Antibody edits against a glutaredoxin domain-containing protein

The target is a glutaredoxin domain-containing protein from Mesangiospermae: MALVTALVNERPVVIFSKSSCCMCYTIRTLISSFGANPTVYEVDEHPQGKQIEKELKGLGCKPSVPAVFIGEELIGGANEIMSLHLKGQLVPLLLNANAIWL

The starting antibody Fv, with each chain numbered sequentially and its residues marked HC (heavy) or LC (light), is: VH: EVQLVQSGAEVKKPGESLKISCKGSGYTFTDGSIGWVRQMPGKGLEWMGIINIEYDHIRYSPSFQGQVTISADKSITTAYLQWSSLKASDTAMYYCARATFIDGKPAVDLWGQGTLVTVSS VL: DIVMTQTPLSSPVTLGQPASISCRSSQSVENDVGDKRLSWLQQRPGQPPRLLIYEASTRASGVPDRFSGSGAGTDFTLKISRVEAEDVGVYYCMQLFEVPLTFGGGTKVEIK

All structures and outcomes here are computed predictions, so real binding may differ.

1. Q: HC Ser33 grazes target Trp101 and Leu102, while LC Asn31 hydrogen-bonds to target Ala36 and Asn37. Does the HC S33L/LC N31H mutant lose affinity?

A: Yes, predicted affinity falls sharply. The leucine packs against Trp101 and Leu102, but the histidine trades Asn37 for Gly35, and LC Asp32 loses Val40. Either larger side chain may crowd the interface.

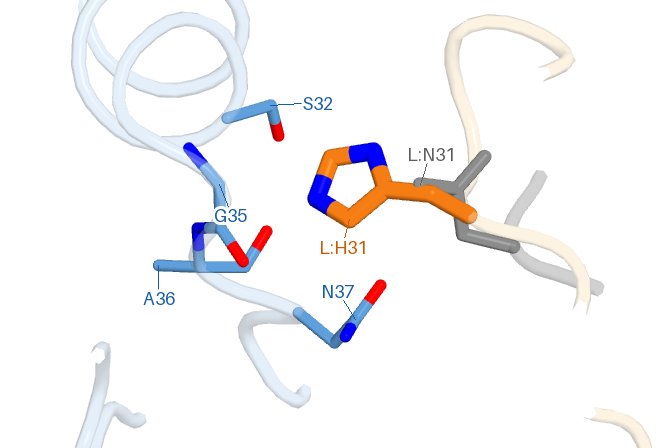
LC N31H (old side chain gray, overlaid on the new pose; new orange) with target Gly35, Ala36 and Asn37 (blue). Each close-up shows one of several predicted models, with close polar atoms joined by dashes; some don't hold up in repeat predictions, and the text doesn't count them.

2. Q: HC Tyr55 rests on the target's helical Val91, Pro92 and Leu95, and LC Leu96 on Trp101. What happens to binding with HC Y55R/LC L96W?

A: Predicted binding is roughly unchanged, so the parent sequence stays. The arginine keeps Pro92 and Leu95, perhaps through its aliphatic stem, while the new tryptophan only brushes Trp101.

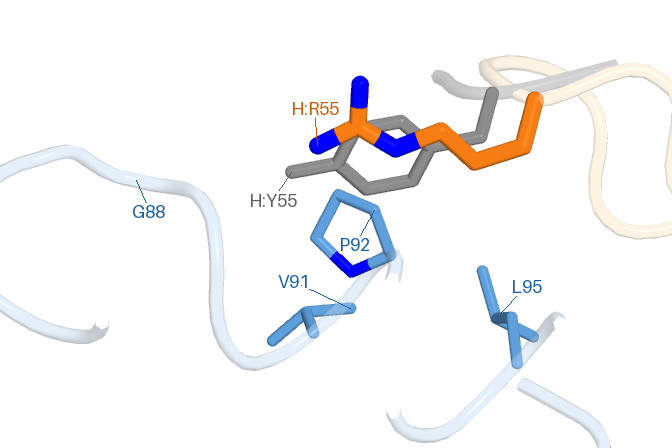
HC Y55R with target Val91, Pro92 and Leu95.

3. Q: LC Val33, in CDR-L1, touches Arg28, Ser32 and Pro38. My budget covers only mutants that improve binding. Does LC V33E qualify?

A: It doesn't; modelled binding is flat. Glutamate forms a salt bridge with Arg28 but loses the other two contacts, plausibly an even trade.

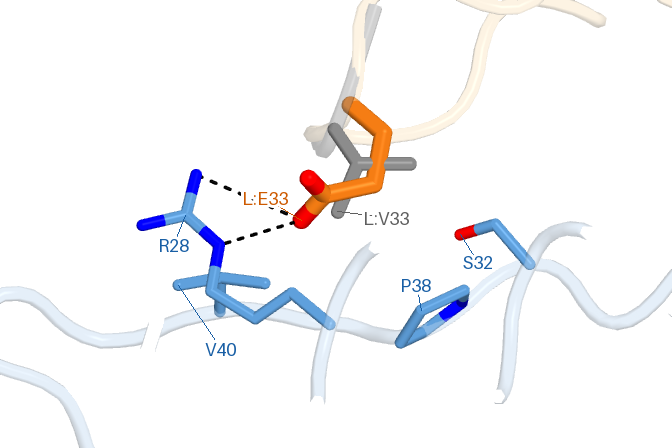
LC V33E with target Arg28, Ser32 and Pro38.

4. Q: HC Tyr55 covers Val91, Pro92 and Leu95, while LC Asp32 contacts Pro38, Thr39 and Val40. Does HC Y55F/LC D32G hold the target more firmly than the parent sequence?

A: No, about as firmly, by prediction. Phenylalanine keeps the same packing, suggesting the hydroxyl is dispensable. Glycine retains only the backbone hydrogen bond to Pro38.

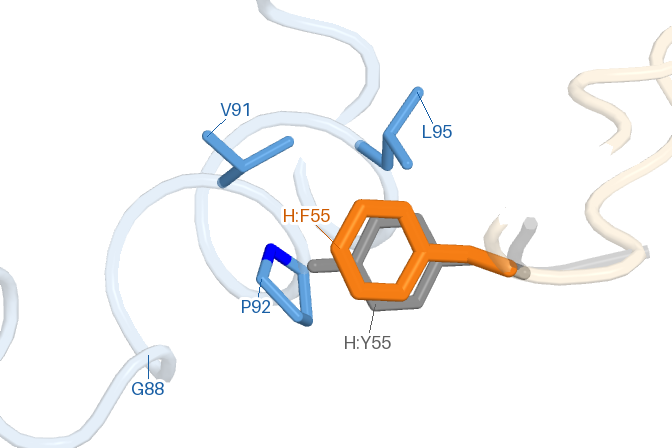
HC Y55F with target Val91, Pro92 and Leu95.

5. Q: LC Arg37 hydrogen-bonds to Ser32, Ala36 and Asn37 and lies against Gly35. True or false: LC R37Y and the parent sequence bind about equally?

A: False; the mutant is predicted to bind worse. Tyrosine keeps only the Asn37 bond. The backbone carbonyls here probably prefer a flexible, positively charged donor.

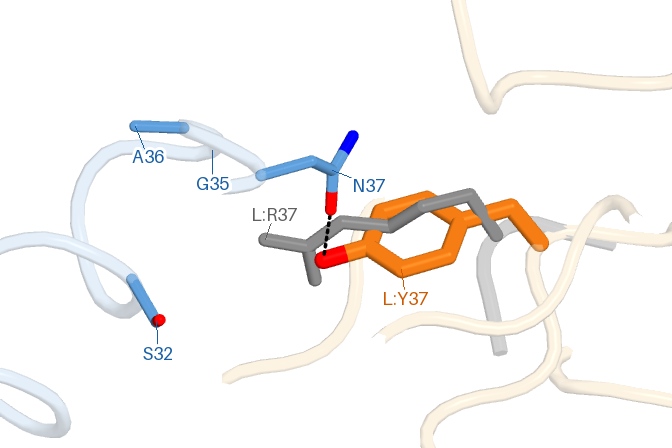
LC R37Y with target Ser32, Gly35, Ala36 and Asn37.

6. Q: LC Phe97, in CDR-L3, meets Asn37 through packing and a backbone hydrogen bond. Good or bad for binding: LC F97Y?

A: Good, in the prediction, and the edit joins the parent sequence. Tyrosine keeps both contacts, and LC Asn31 gains a hydrogen bond to Ser32. The added hydroxyl has no evident partner, so the benefit may be indirect.

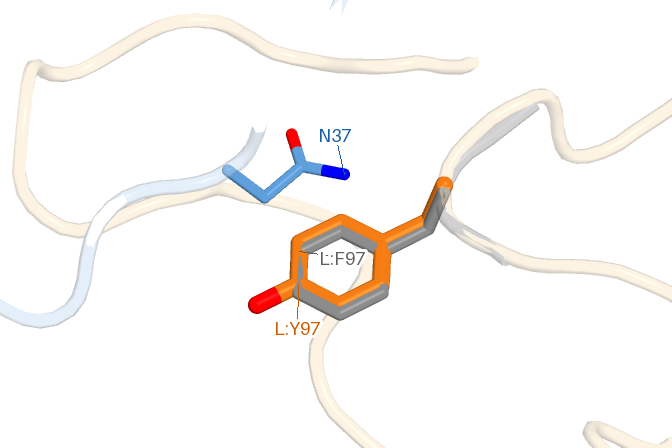
LC F97Y with target Asn37.

7. Q: LC Leu96 and LC Leu101 both press against target Trp101. Does the LC L96V/L101D mutant lose affinity?

A: Yes, computed affinity drops. Both replacements still touch Trp101, but a shorter side chain or a charge beside the indole ring may suit it less well.

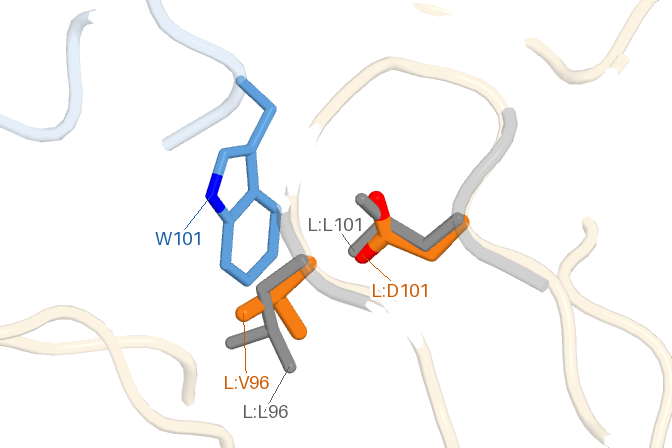
LC L96V/L101D with target Trp101.

8. Q: HC Arg59 hydrogen-bonds to Asn98, and LC Tyr97 sits against Asn37. What happens to binding with HC R59S/LC Y97H?

A: Predicted binding gets much weaker. Histidine still contacts Asn37, but serine finds no lasting partner, and LC Asn31 loses its bonds to Ser32 and Ala36. Either edit could be responsible.

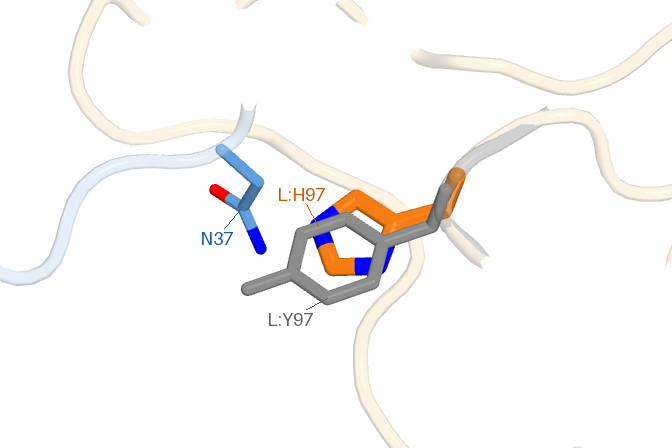
LC Y97H with target Asn37.

9. Q: HC Tyr55 covers Val91, Pro92 and Leu95, while LC Arg37 engages Ser32 and the Gly35 to Asn37 loop. Does HC Y55G/LC R37K qualify as an improvement?

A: It qualifies; predicted binding goes up, and both edits carry forward. Glycine scarcely reaches Leu95, lysine hydrogen-bonds to Asn37 and the Gly35 backbone, and LC Asp32 gains a salt bridge to Arg28. These polar contacts may outweigh the lost packing.

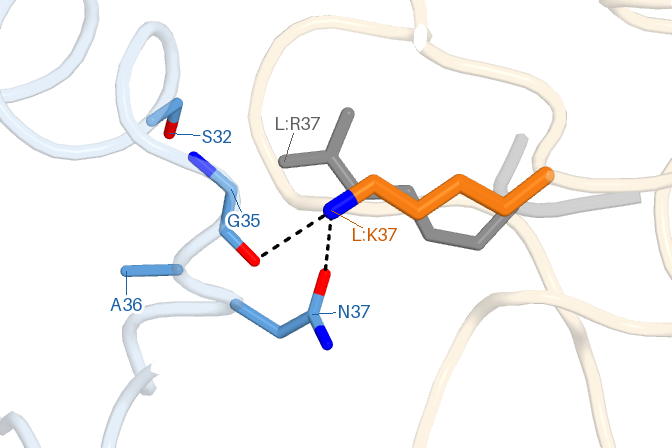
LC R37K with target Ser32, Gly35, Ala36 and Asn37.

10. Q: LC Asp32 pairs with Arg28 and touches Val40, while LC Lys37 bonds to Gly35 and Asn37. Does LC D32E/K37R hold the target more firmly than the parent sequence?

A: No, far less firmly, by prediction. Glutamate keeps Val40 without the salt bridge, and arginine merely skims the loop. Losing both polar anchors is the likely cost.

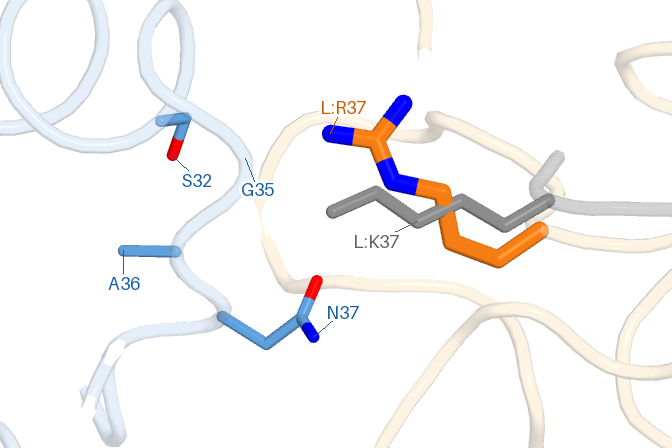
LC K37R with target Ser32, Gly35, Ala36 and Asn37.

11. Q: LC Asp32 contacts Arg28 and Val40, and LC Val33 now touches Tyr25 and Arg28. True or false: LC D32E/V33E and the parent sequence bind about equally?

A: False; modelled binding is far worse. The antibody adopts a different pose, with both glutamates near Asn96. The contacts do not explain why it moves.

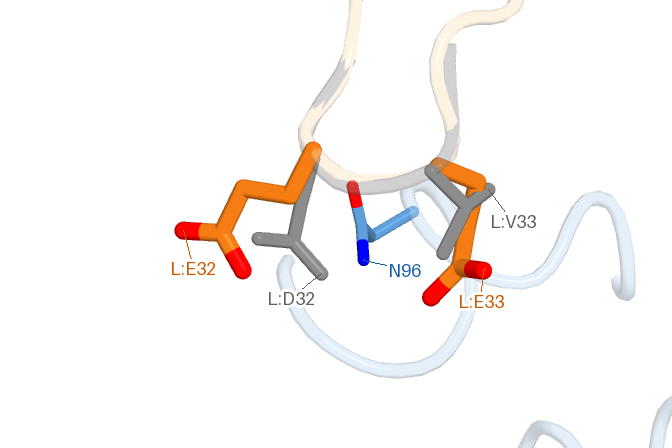
LC D32E/V33E with target Asn96, the old binder overlaid on the new pose.

12. Q: HC Gly55 hardly meets Leu95, while LC Asp32 contacts Arg28 and Val40. Good or bad for binding: HC G55Y/LC D32E?

A: Good, the prediction says, and both edits enter the parent sequence. Tyrosine again covers Val91, Pro92 and Leu95. Glutamate keeps Val40 and the salt bridge, and also packs against Arg28. Either gain in packing may contribute.

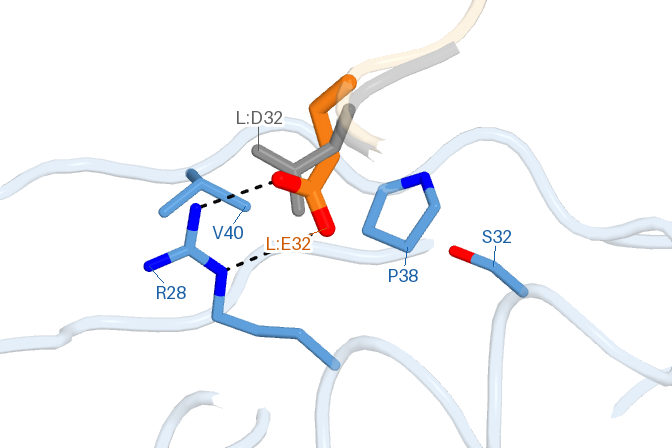
LC D32E with target Arg28 and Val40.

13. Q: LC Glu32 holds Arg28 and Val40, and LC Lys37 bonds to Gly35 and Asn37. Does the LC E32S/K37R mutant lose affinity?

A: Yes, a large loss is predicted. Serine touches Val40 and bonds to the Pro38 backbone but loses Arg28, while arginine exchanges Gly35 for Ser32. The acid and lysine may work best together.

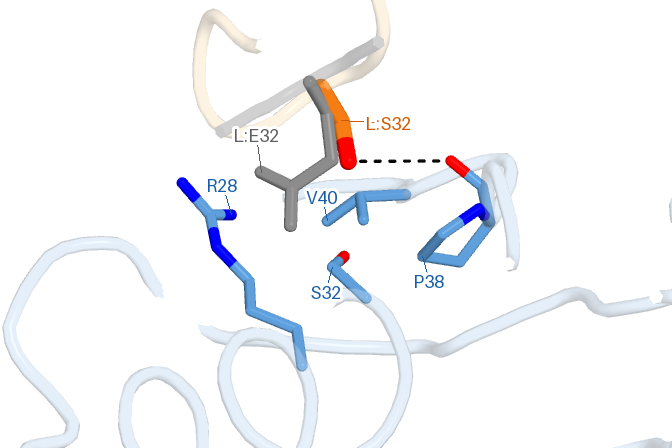
LC E32S with target Arg28, Pro38 and Val40.

14. Q: LC Glu32 pairs with Arg28 and leans on Val40. What happens to binding with LC E32W?

A: It is expected to weaken. Tryptophan lies against Thr39 and Val40, but that packing apparently cannot replace the salt bridge in this parent sequence.

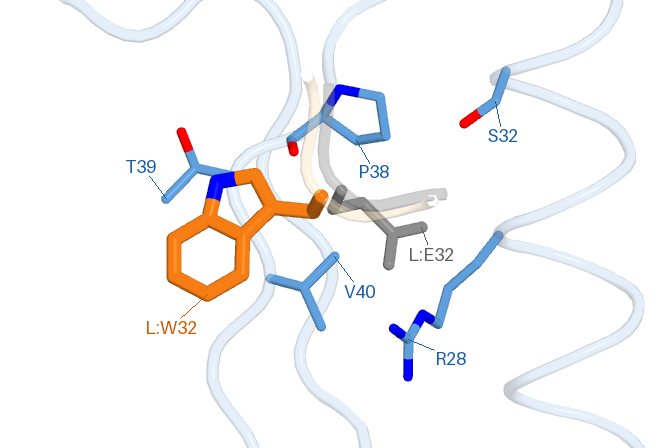
LC E32W with target Arg28, Thr39 and Val40.

15. Q: HC Phe101, in CDR-H3, nestles against Phe34, Gly35 and Leu102, and LC Tyr97 against Asn37. Does HC F101V/LC Y97N qualify as an improvement?

A: It doesn't; predicted binding falls steeply. Valine reaches only Leu102, and asparagine hydrogen-bonds to Asn37 without packing against it. Losing one or both aromatic rings probably explains the drop.

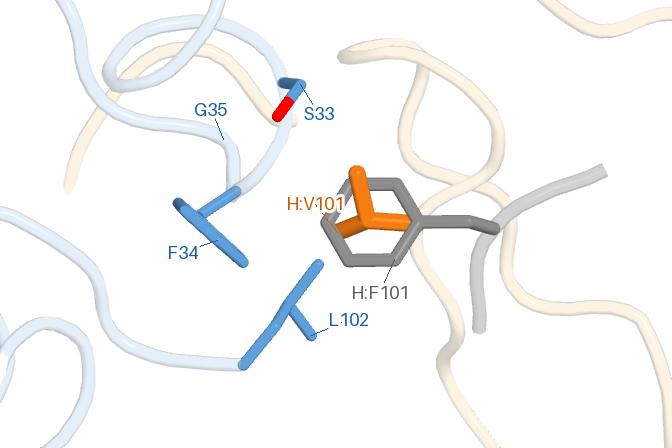
HC F101V with target Phe34, Gly35 and Leu102.

The best design is mutant 12, which differs from the start by LC D32E/R37K/F97Y and is predicted to bind far better: VH: EVQLVQSGAEVKKPGESLKISCKGSGYTFTDGSIGWVRQMPGKGLEWMGIINIEYDHIRYSPSFQGQVTISADKSITTAYLQWSSLKASDTAMYYCARATFIDGKPAVDLWGQGTLVTVSS VL: DIVMTQTPLSSPVTLGQPASISCRSSQSVENEVGDKKLSWLQQRPGQPPRLLIYEASTRASGVPDRFSGSGAGTDFTLKISRVEAEDVGVYYCMQLYEVPLTFGGGTKVEIK

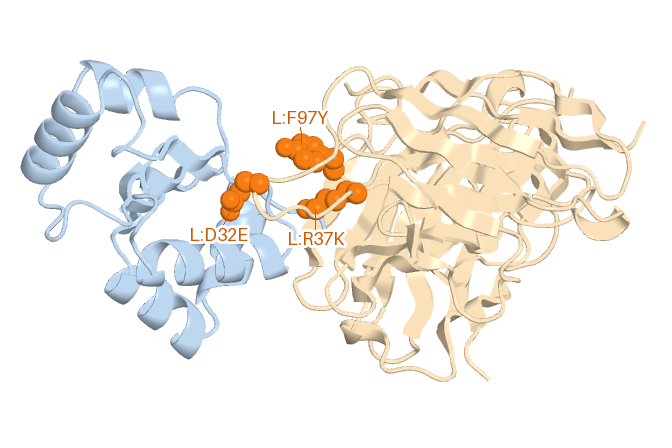
The final complex, target pale blue and antibody pale orange, with changed side chains as orange spheres.

The predictions favor polar contacts from CDR-L1: LC Asn31 and LC Lys37 along the target's Gly35 to Asn37 loop, and an acid at LC 32 facing Arg28. Context matters, since glutamate there succeeds only alongside the restored HC Tyr55, and glycine is tolerated in an earlier mutant. At LC 97, tyrosine beats phenylalanine against Asn37, the only gain traced to a single edit.

They also favor keeping nonpolar side chains around target Trp101 (HC Ile50, LC Leu96, LC Val99 and LC Leu101), HC Phe101 against Phe34 and Leu102, and HC Arg59 beside Asn98. HC Tyr55 suits the Val91, Pro92 and Leu95 patch, though that position is forgiving.

They disfavor tyrosine at LC 37 and tryptophan at LC 32. Paired edits also caution against returning LC Lys37 to arginine, placing glutamates at both LC 32 and LC 33, enlarging HC Ser33 and LC Asn31, putting aspartate beside Trp101, or shrinking HC Arg59, HC Phe101 or LC Tyr97.